A nanobody against a BON domain-containing protein

The target was a BON domain-containing protein from Pirellulaceae, and the binder was a nanobody. Both the structures and the binding outcomes are computer predictions, not measurements.

Target sequence: MTDGKNQNGSQETLHAKVERIVHKFGFDNVCVSSIKAGHVEMTGTVSNINDRALIVAIARTTPGVQQFSIEIKIEND

Starting nanobody: QVQLQESGGGLVQPGGSLRLSCAASGLTYSILLMSWYRQAPGKERELVATTTSNGSFTQYADSVKGRFTISRDNAKNTVSLQMNSLKPEDTAVYYCNLDLDRGYGVAEYWGQGTQVTVSS

Predicted structure:
């Protein structure tokens, strides 16, 4: 059996948590993956600079994110 | 070159107030996010408050909610932190932090810090 031992409530990986929050804000074209423990990478597209700012804010305010990388293009560039 | 200069720190009695300011100069890219962090001796640096450059998203650490207010003056590229009802546990070096838009990526900059001491 390869399941991890995360027994306190529903256990969500850090990158999955960040992606869920990003998608909740409507950024469905942004993908989040793990580079290493505490470090996520966010890639994809958004509509404008204010959207990119919000993605940065989500990364900095999500508990567990220690570092992040962003490669997010603004559509219509 | 980007430079961040904090000011407004000092010694204050419990229950007092201070206003921190962070002035940014040398900006070549748009500001995405403005934040204040703090670090007490022997502790990890923690996020205190953050706001997006257009103000659409603002968040505070639970320990400071209702007492601290982050604000910005975009014309002067300044972010401020009004700190009311100060407690001894707020004693720390406070750091200004900016995230600038470098196209696909983000460039992070830190100020040198300003000391806040809350003591009788």

Residues are numbered sequentially along each chain, not by an antibody convention. The starting design lay across a helical face of the target. Its Leu32, Leu33, Thr52 and Phe57 covered a nonpolar patch formed by target Ile49, Ala53, Leu54, Val56 and Ala57. Binder Asn54 and Gln59 hydrogen-bonded to target Asn50 and Thr61, respectively. In CDR3, Asp101 formed a salt bridge with target Arg52, Asp99 and Glu108 paired with target Arg60, and Val106 reached Ile70 on a target strand. Each mutant was made from, and compared with, the best design so far, called the parent.

1. For Leu33Phe with Asp101Arg, the predicted verdict was strongly detrimental. The mutant could not be placed reliably on the target. Leu33 in CDR1 had rested against target Val56, Ala57 and Arg60, where a rigid ring may not fit, while Arg101 replaced the acidic partner of target Arg52 with a like charge. Either could have been responsible.

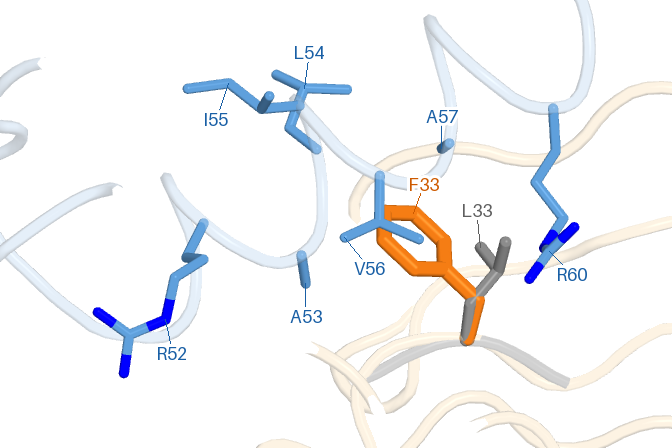
Leu33Phe, overlaid on the parent's pose near target Val56, Ala57 and Arg60, with the old side chain gray, the new one orange and target residues blue. Throughout, dashed lines are the polar contacts of just the one model drawn; the text counts only contacts that most of the models share.

2. With Leu32Tyr, predicted affinity fell sharply, and no dependable binding geometry emerged. This CDR1 leucine had lain against target Ile49 and Ala53. That nonpolar site probably had too little room for a larger, hydroxyl-bearing ring.

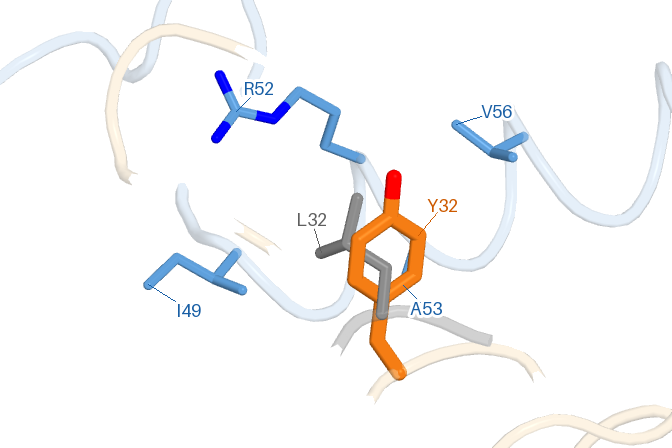
Leu32Tyr beside target Ile49, Arg52, Ala53 and Val56.

3. Relative to the parent, Asn97Gly with Gly105Arg made a poorer predicted binder. Both positions lie in CDR3. Asn97 had grazed target Arg60, whereas glycine made no lasting contact. Arg105 only brushed target Arg52 and Ile70, although binder Val106 gained contact with target Val56. Moving a glycine may have disturbed the loop.

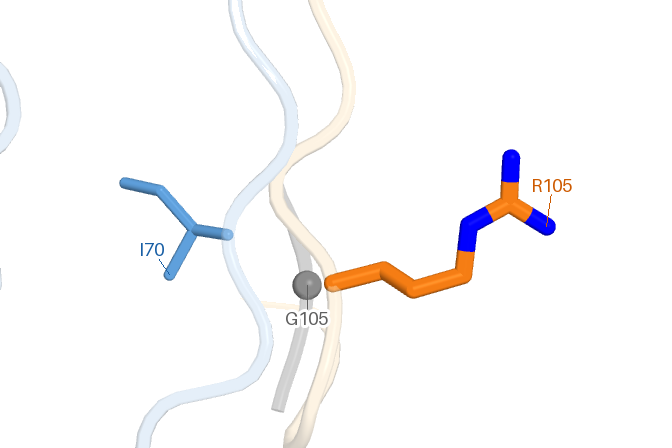
Gly105Arg near target Ile70.

4. Ser30Pro with Tyr104Arg was judged beneficial to predicted binding, and this mutant became the parent. In CDR1, Pro30 settled against target Ile49, which serine had only skimmed. In CDR3, arginine replaced a loosely engaged tyrosine and formed a salt bridge with target Glu71. Both contacts were plausible sources of the gain.

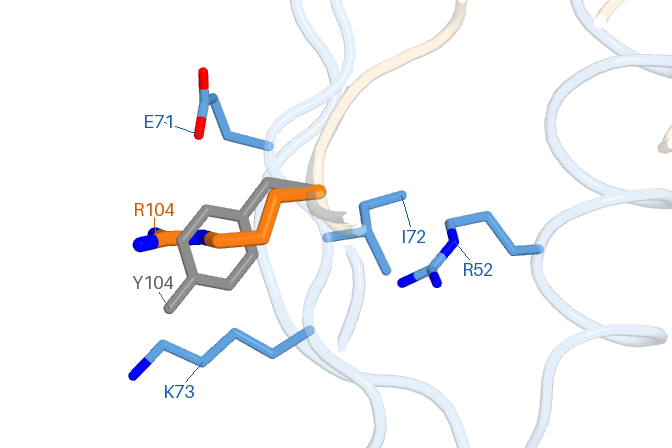
Tyr104Arg beside target Arg52, Glu71, Ile72 and Lys73.

5. When Arg104Tyr and Glu108Asp were introduced, modelled affinity slipped. The restored tyrosine gave up the bridge to target Glu71, instead making a backbone hydrogen bond with Ile72 and touching Lys73. The shorter Asp108 kept its bridge to target Arg60 but no longer lay along it, and framework Tyr37 gained a hydrogen bond to that arginine. The new bonds apparently did not offset the losses.

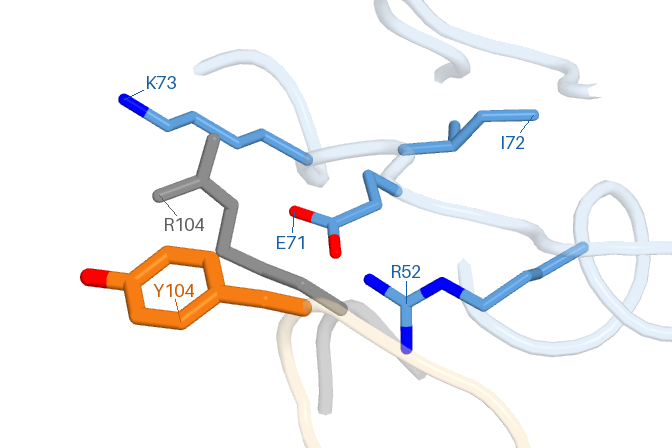
Arg104Tyr beside target Arg52, Glu71, Ile72 and Lys73.

6. Thr52Tyr with Asp101Glu gave a much poorer predicted binder than the parent, with no trustworthy pose. Thr52 in CDR2 had sat against target Ala53, where tyrosine was probably too bulky. Glu101 retained the charge that suited target Arg52, but its extra length may also have mattered.

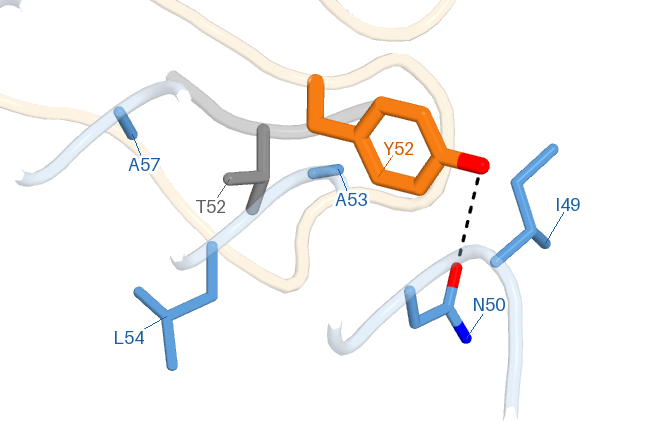
Thr52Tyr near target Asn50, Ala53, Leu54 and Ala57.

7. The computed verdict on Phe57Tyr with Asp99Asn was detrimental. Tyr57 in CDR2 preserved the ring's contacts with target Phe25, Leu54 and Ala57 and added a hydrogen bond to Thr61. Asn99 still touched target Val56, but offered Arg60 a neutral hydrogen bond in place of a salt bridge. The lost charge was the likelier cause, although it was not tested alone.

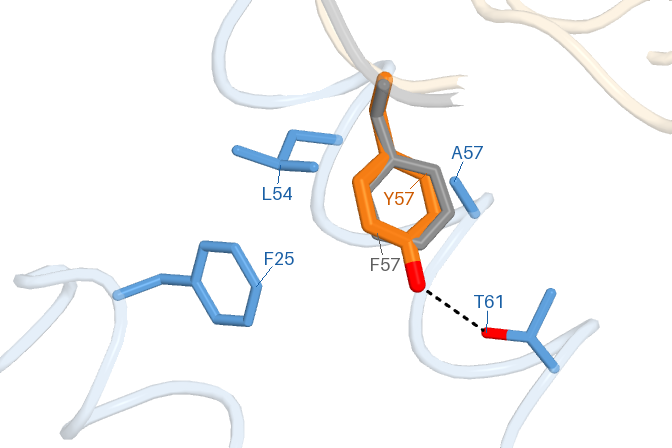
Phe57Tyr among target Phe25, Leu54, Ala57 and Thr61.

8. With Asn54Asp and Glu108Asp, predicted affinity dropped steeply. Asp54 in CDR2 and Asp108 kept their polar links to target Asn50 and Arg60, respectively, but lost close packing, and binder Pro30 left target Ile49. Binder Tyr37 and Asn97 gained hydrogen bonds to target Arg60, and Val106 met target Val56. These mixed changes did not readily explain so large a decline.

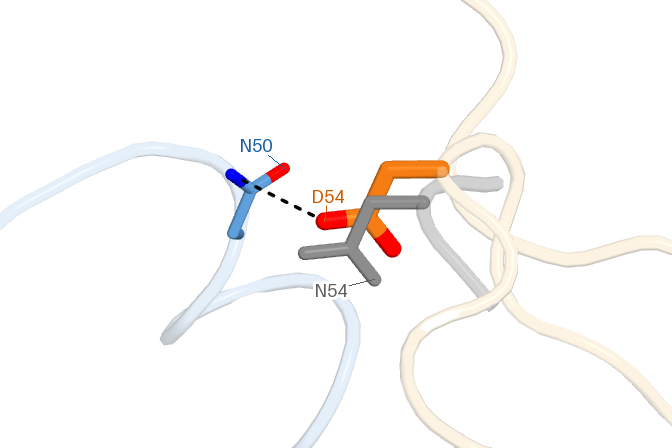
Asn54Asp beside target Asn50.

9. Leu33Val made a better predicted binder than the parent and was carried forward. Valine kept target Val56 and Ala57, gave up Arg60 and gained Ala53. Binder Tyr37 now hydrogen-bonded to target Arg60 and binder Thr50 met target Thr61, although Asp99 lay less closely against Arg60. The smaller side chain probably let the nanobody sit more snugly on the helix.

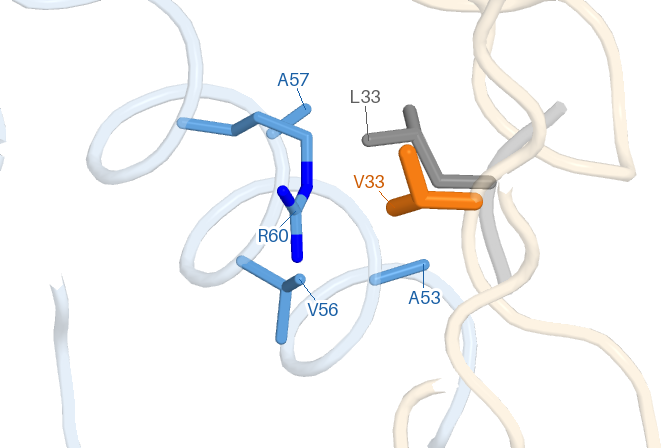
Leu33Val among target Ala53, Val56, Ala57 and Arg60.

10. Thr50Val proved inconsequential in the prediction, and the parent was retained. At this CDR2 position, the similarly shaped threonine and valine both touched target Thr61, suggesting that the binder's hydroxyl contributed little.

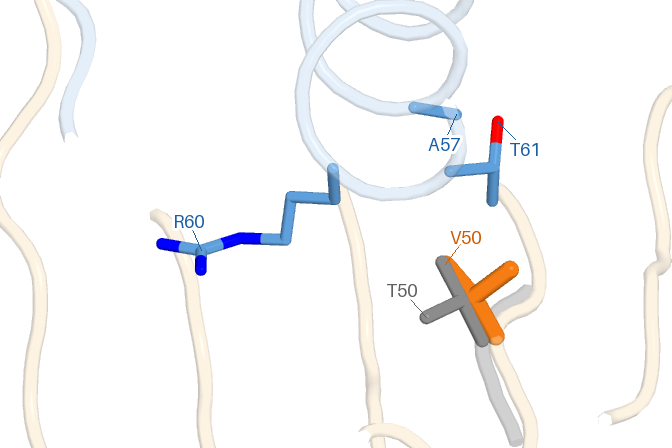
Thr50Val near target Ala57, Arg60 and Thr61.

11. When Val33Trp was combined with Asn54Tyr, modelled affinity fell greatly. No credible complex was obtained. Tryptophan probably overfilled the space against target Ala53, Val56 and Ala57, although tyrosine also replaced the amide that had hydrogen-bonded to target Asn50.

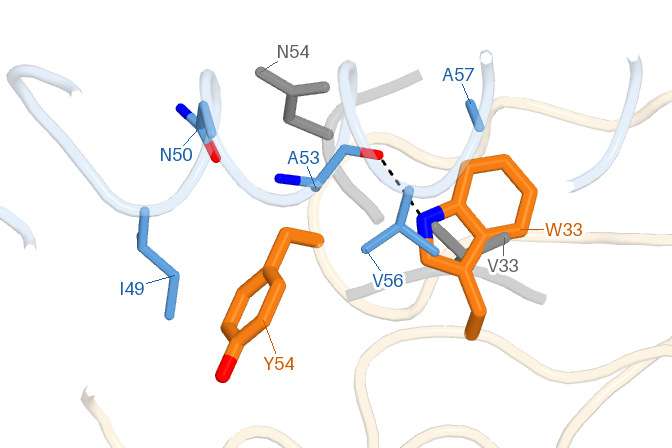
Val33Trp and Asn54Tyr near target Asn50, Ala53, Val56 and Ala57.

12. Compared with the parent, Pro30Met with Thr52Leu gave a far poorer predicted binder. Methionine made only glancing contact with target Ile49, while leucine reached beyond target Ala53 to Leu54. In CDR3, Val106 lost target Ile70, and Arg104 came close to the like-charged target Lys73. The larger side chains may have shifted the whole binder.

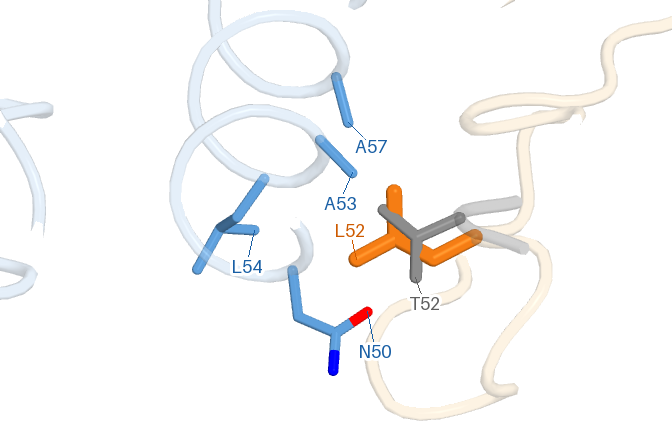
Thr52Leu among target Asn50, Ala53, Leu54 and Ala57.

13. The predicted verdict on Arg104Pro with Val106Tyr was beneficial, and both mutations entered the parent. Arg104 had by then been touching target Ile72 and Lys73, with a backbone hydrogen bond to Ile72. Proline kept these contacts, added one with target Glu71 and removed a positive charge near Lys73. Tyr106 retained target Ile70, lay against Phe68 and hydrogen-bonded to its backbone. A better fit to the strand apparently outweighed the loss of binder Gly103's backbone bond to target Arg52.

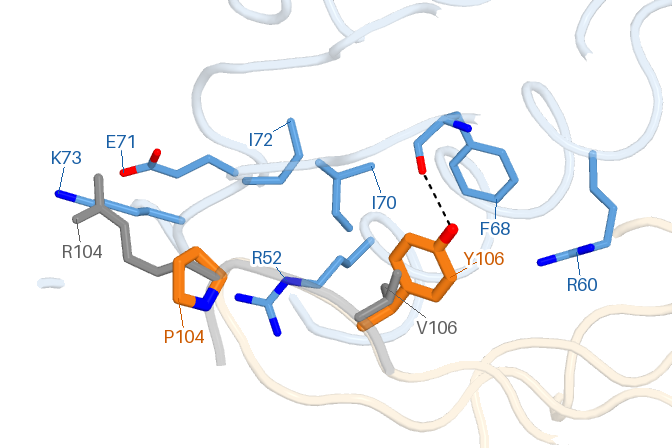
Arg104Pro and Val106Tyr beside target Phe68, Ile70, Glu71, Ile72 and Lys73.

14. With Asp101Lys and Pro104Asn, computed affinity declined severely. Lys101 still touched target Ile49 but lost the packing and salt bridge with Arg52, as expected for a charge reversal. Asn104 kept none of proline's hold on the target strand. CDR3 was thus loosened at both sites.

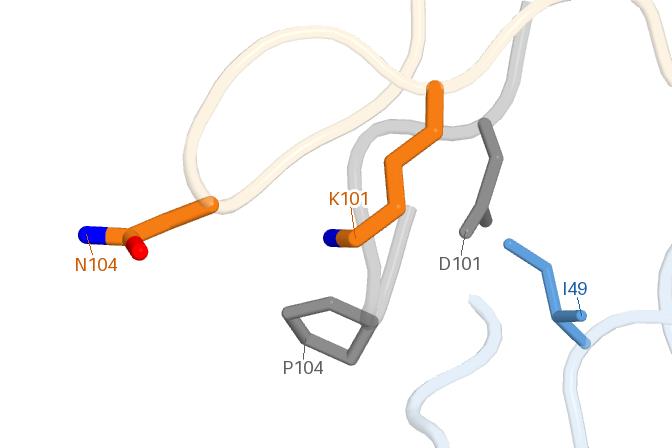
Pro104Asn and Asp101Lys, with the parent overlaid on the mutant's pose and target Ile49 drawn.

15. Asn54Asp with Pro104Val made a poorer predicted binder than the parent. Valine reproduced proline's strand contacts, Asp54 added a hydrogen bond to its contact with target Asn50, and binder Gly103 regained its bond to target Arg52. The contacts did not explain the decline. Lost loop rigidity or the cost of desolvating aspartate may have contributed.

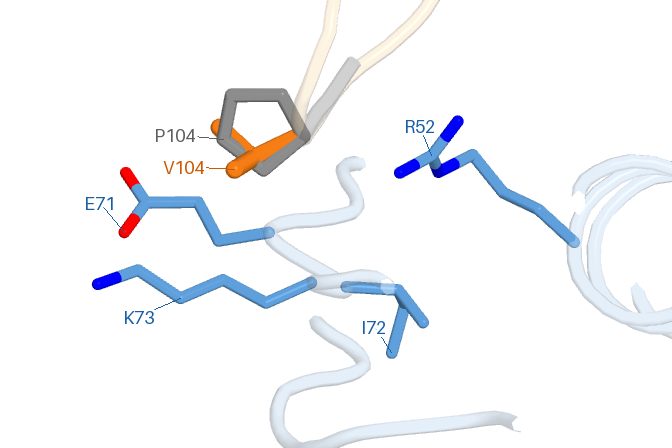
Pro104Val beside target Arg52, Glu71, Ile72 and Lys73.

16. Gln59Tyr with Tyr106Trp was judged strongly detrimental to predicted binding. Tyr59 in CDR2 touched target Thr61, as glutamine had. Trp106 spread onto target Val56 and Ser69 but lacked the hydrogen bond to the Phe68 backbone. Binder Asn97 gained a bond to target Arg60, while Tyr37 and Asp101 lost packing against target Arg60 and Arg52, respectively. The larger rings may have displaced their neighbors.

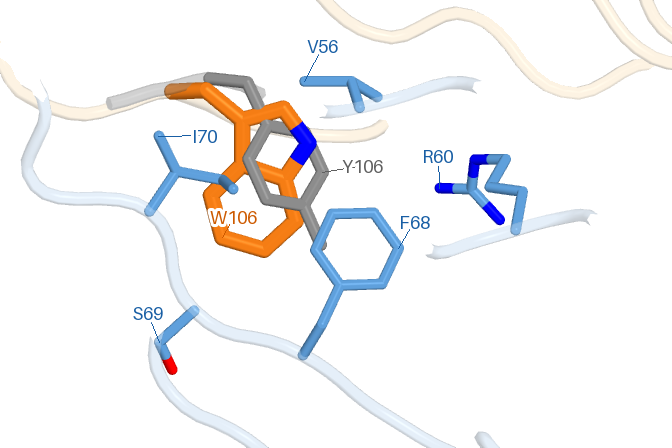
Tyr106Trp among target Val56, Arg60, Phe68, Ser69 and Ile70.

The best design was mutant 13, which differed from the start by Ser30Pro, Leu33Val, Tyr104Pro and Val106Tyr. It was predicted to bind far better than the starting nanobody, through a confidently modelled interface.

Final nanobody: QVQLQESGGGLVQPGGSLRLSCAASGLTYPILVMSWYRQAPGKERELVATTTSNGSFTQYADSVKGRFTISRDNAKNTVSLQMNSLKPEDTAVYYCNLDLDRGPGYAEYWGQGTQVTVSS

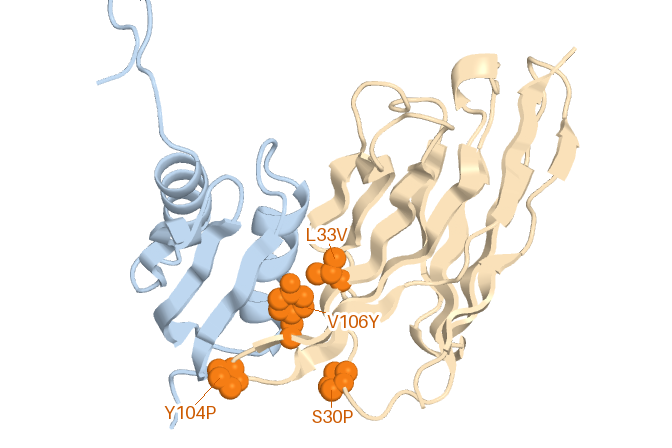
The final complex, with the target pale blue, the binder pale orange and side chains that differ from the start as orange spheres.

Against the target's helical patch from Ile49 to Ala57, the predictions favored compact binder side chains: proline at 30, leucine at 32, valine at 33 and threonine at 52, with Phe57 alongside. Position 50 accepted threonine or valine. They favored acidic partners for the target's arginines, Asp101 for Arg52 and Asp99 and Glu108 for Arg60, where binder Tyr37 added a hydrogen bond. Along the target strand, they favored Pro104 with Tyr106, combining close packing with hydrogen bonds to the target backbone.

The predictions disfavored aromatic rings at binder positions 32, 33 and 52, a positive charge at 101, a neutral residue at 99, aspartate at 54 or 108, and tryptophan at 106. Of these, only Leu32Tyr was tested alone, so the other cautions remained inferences from paired mutations.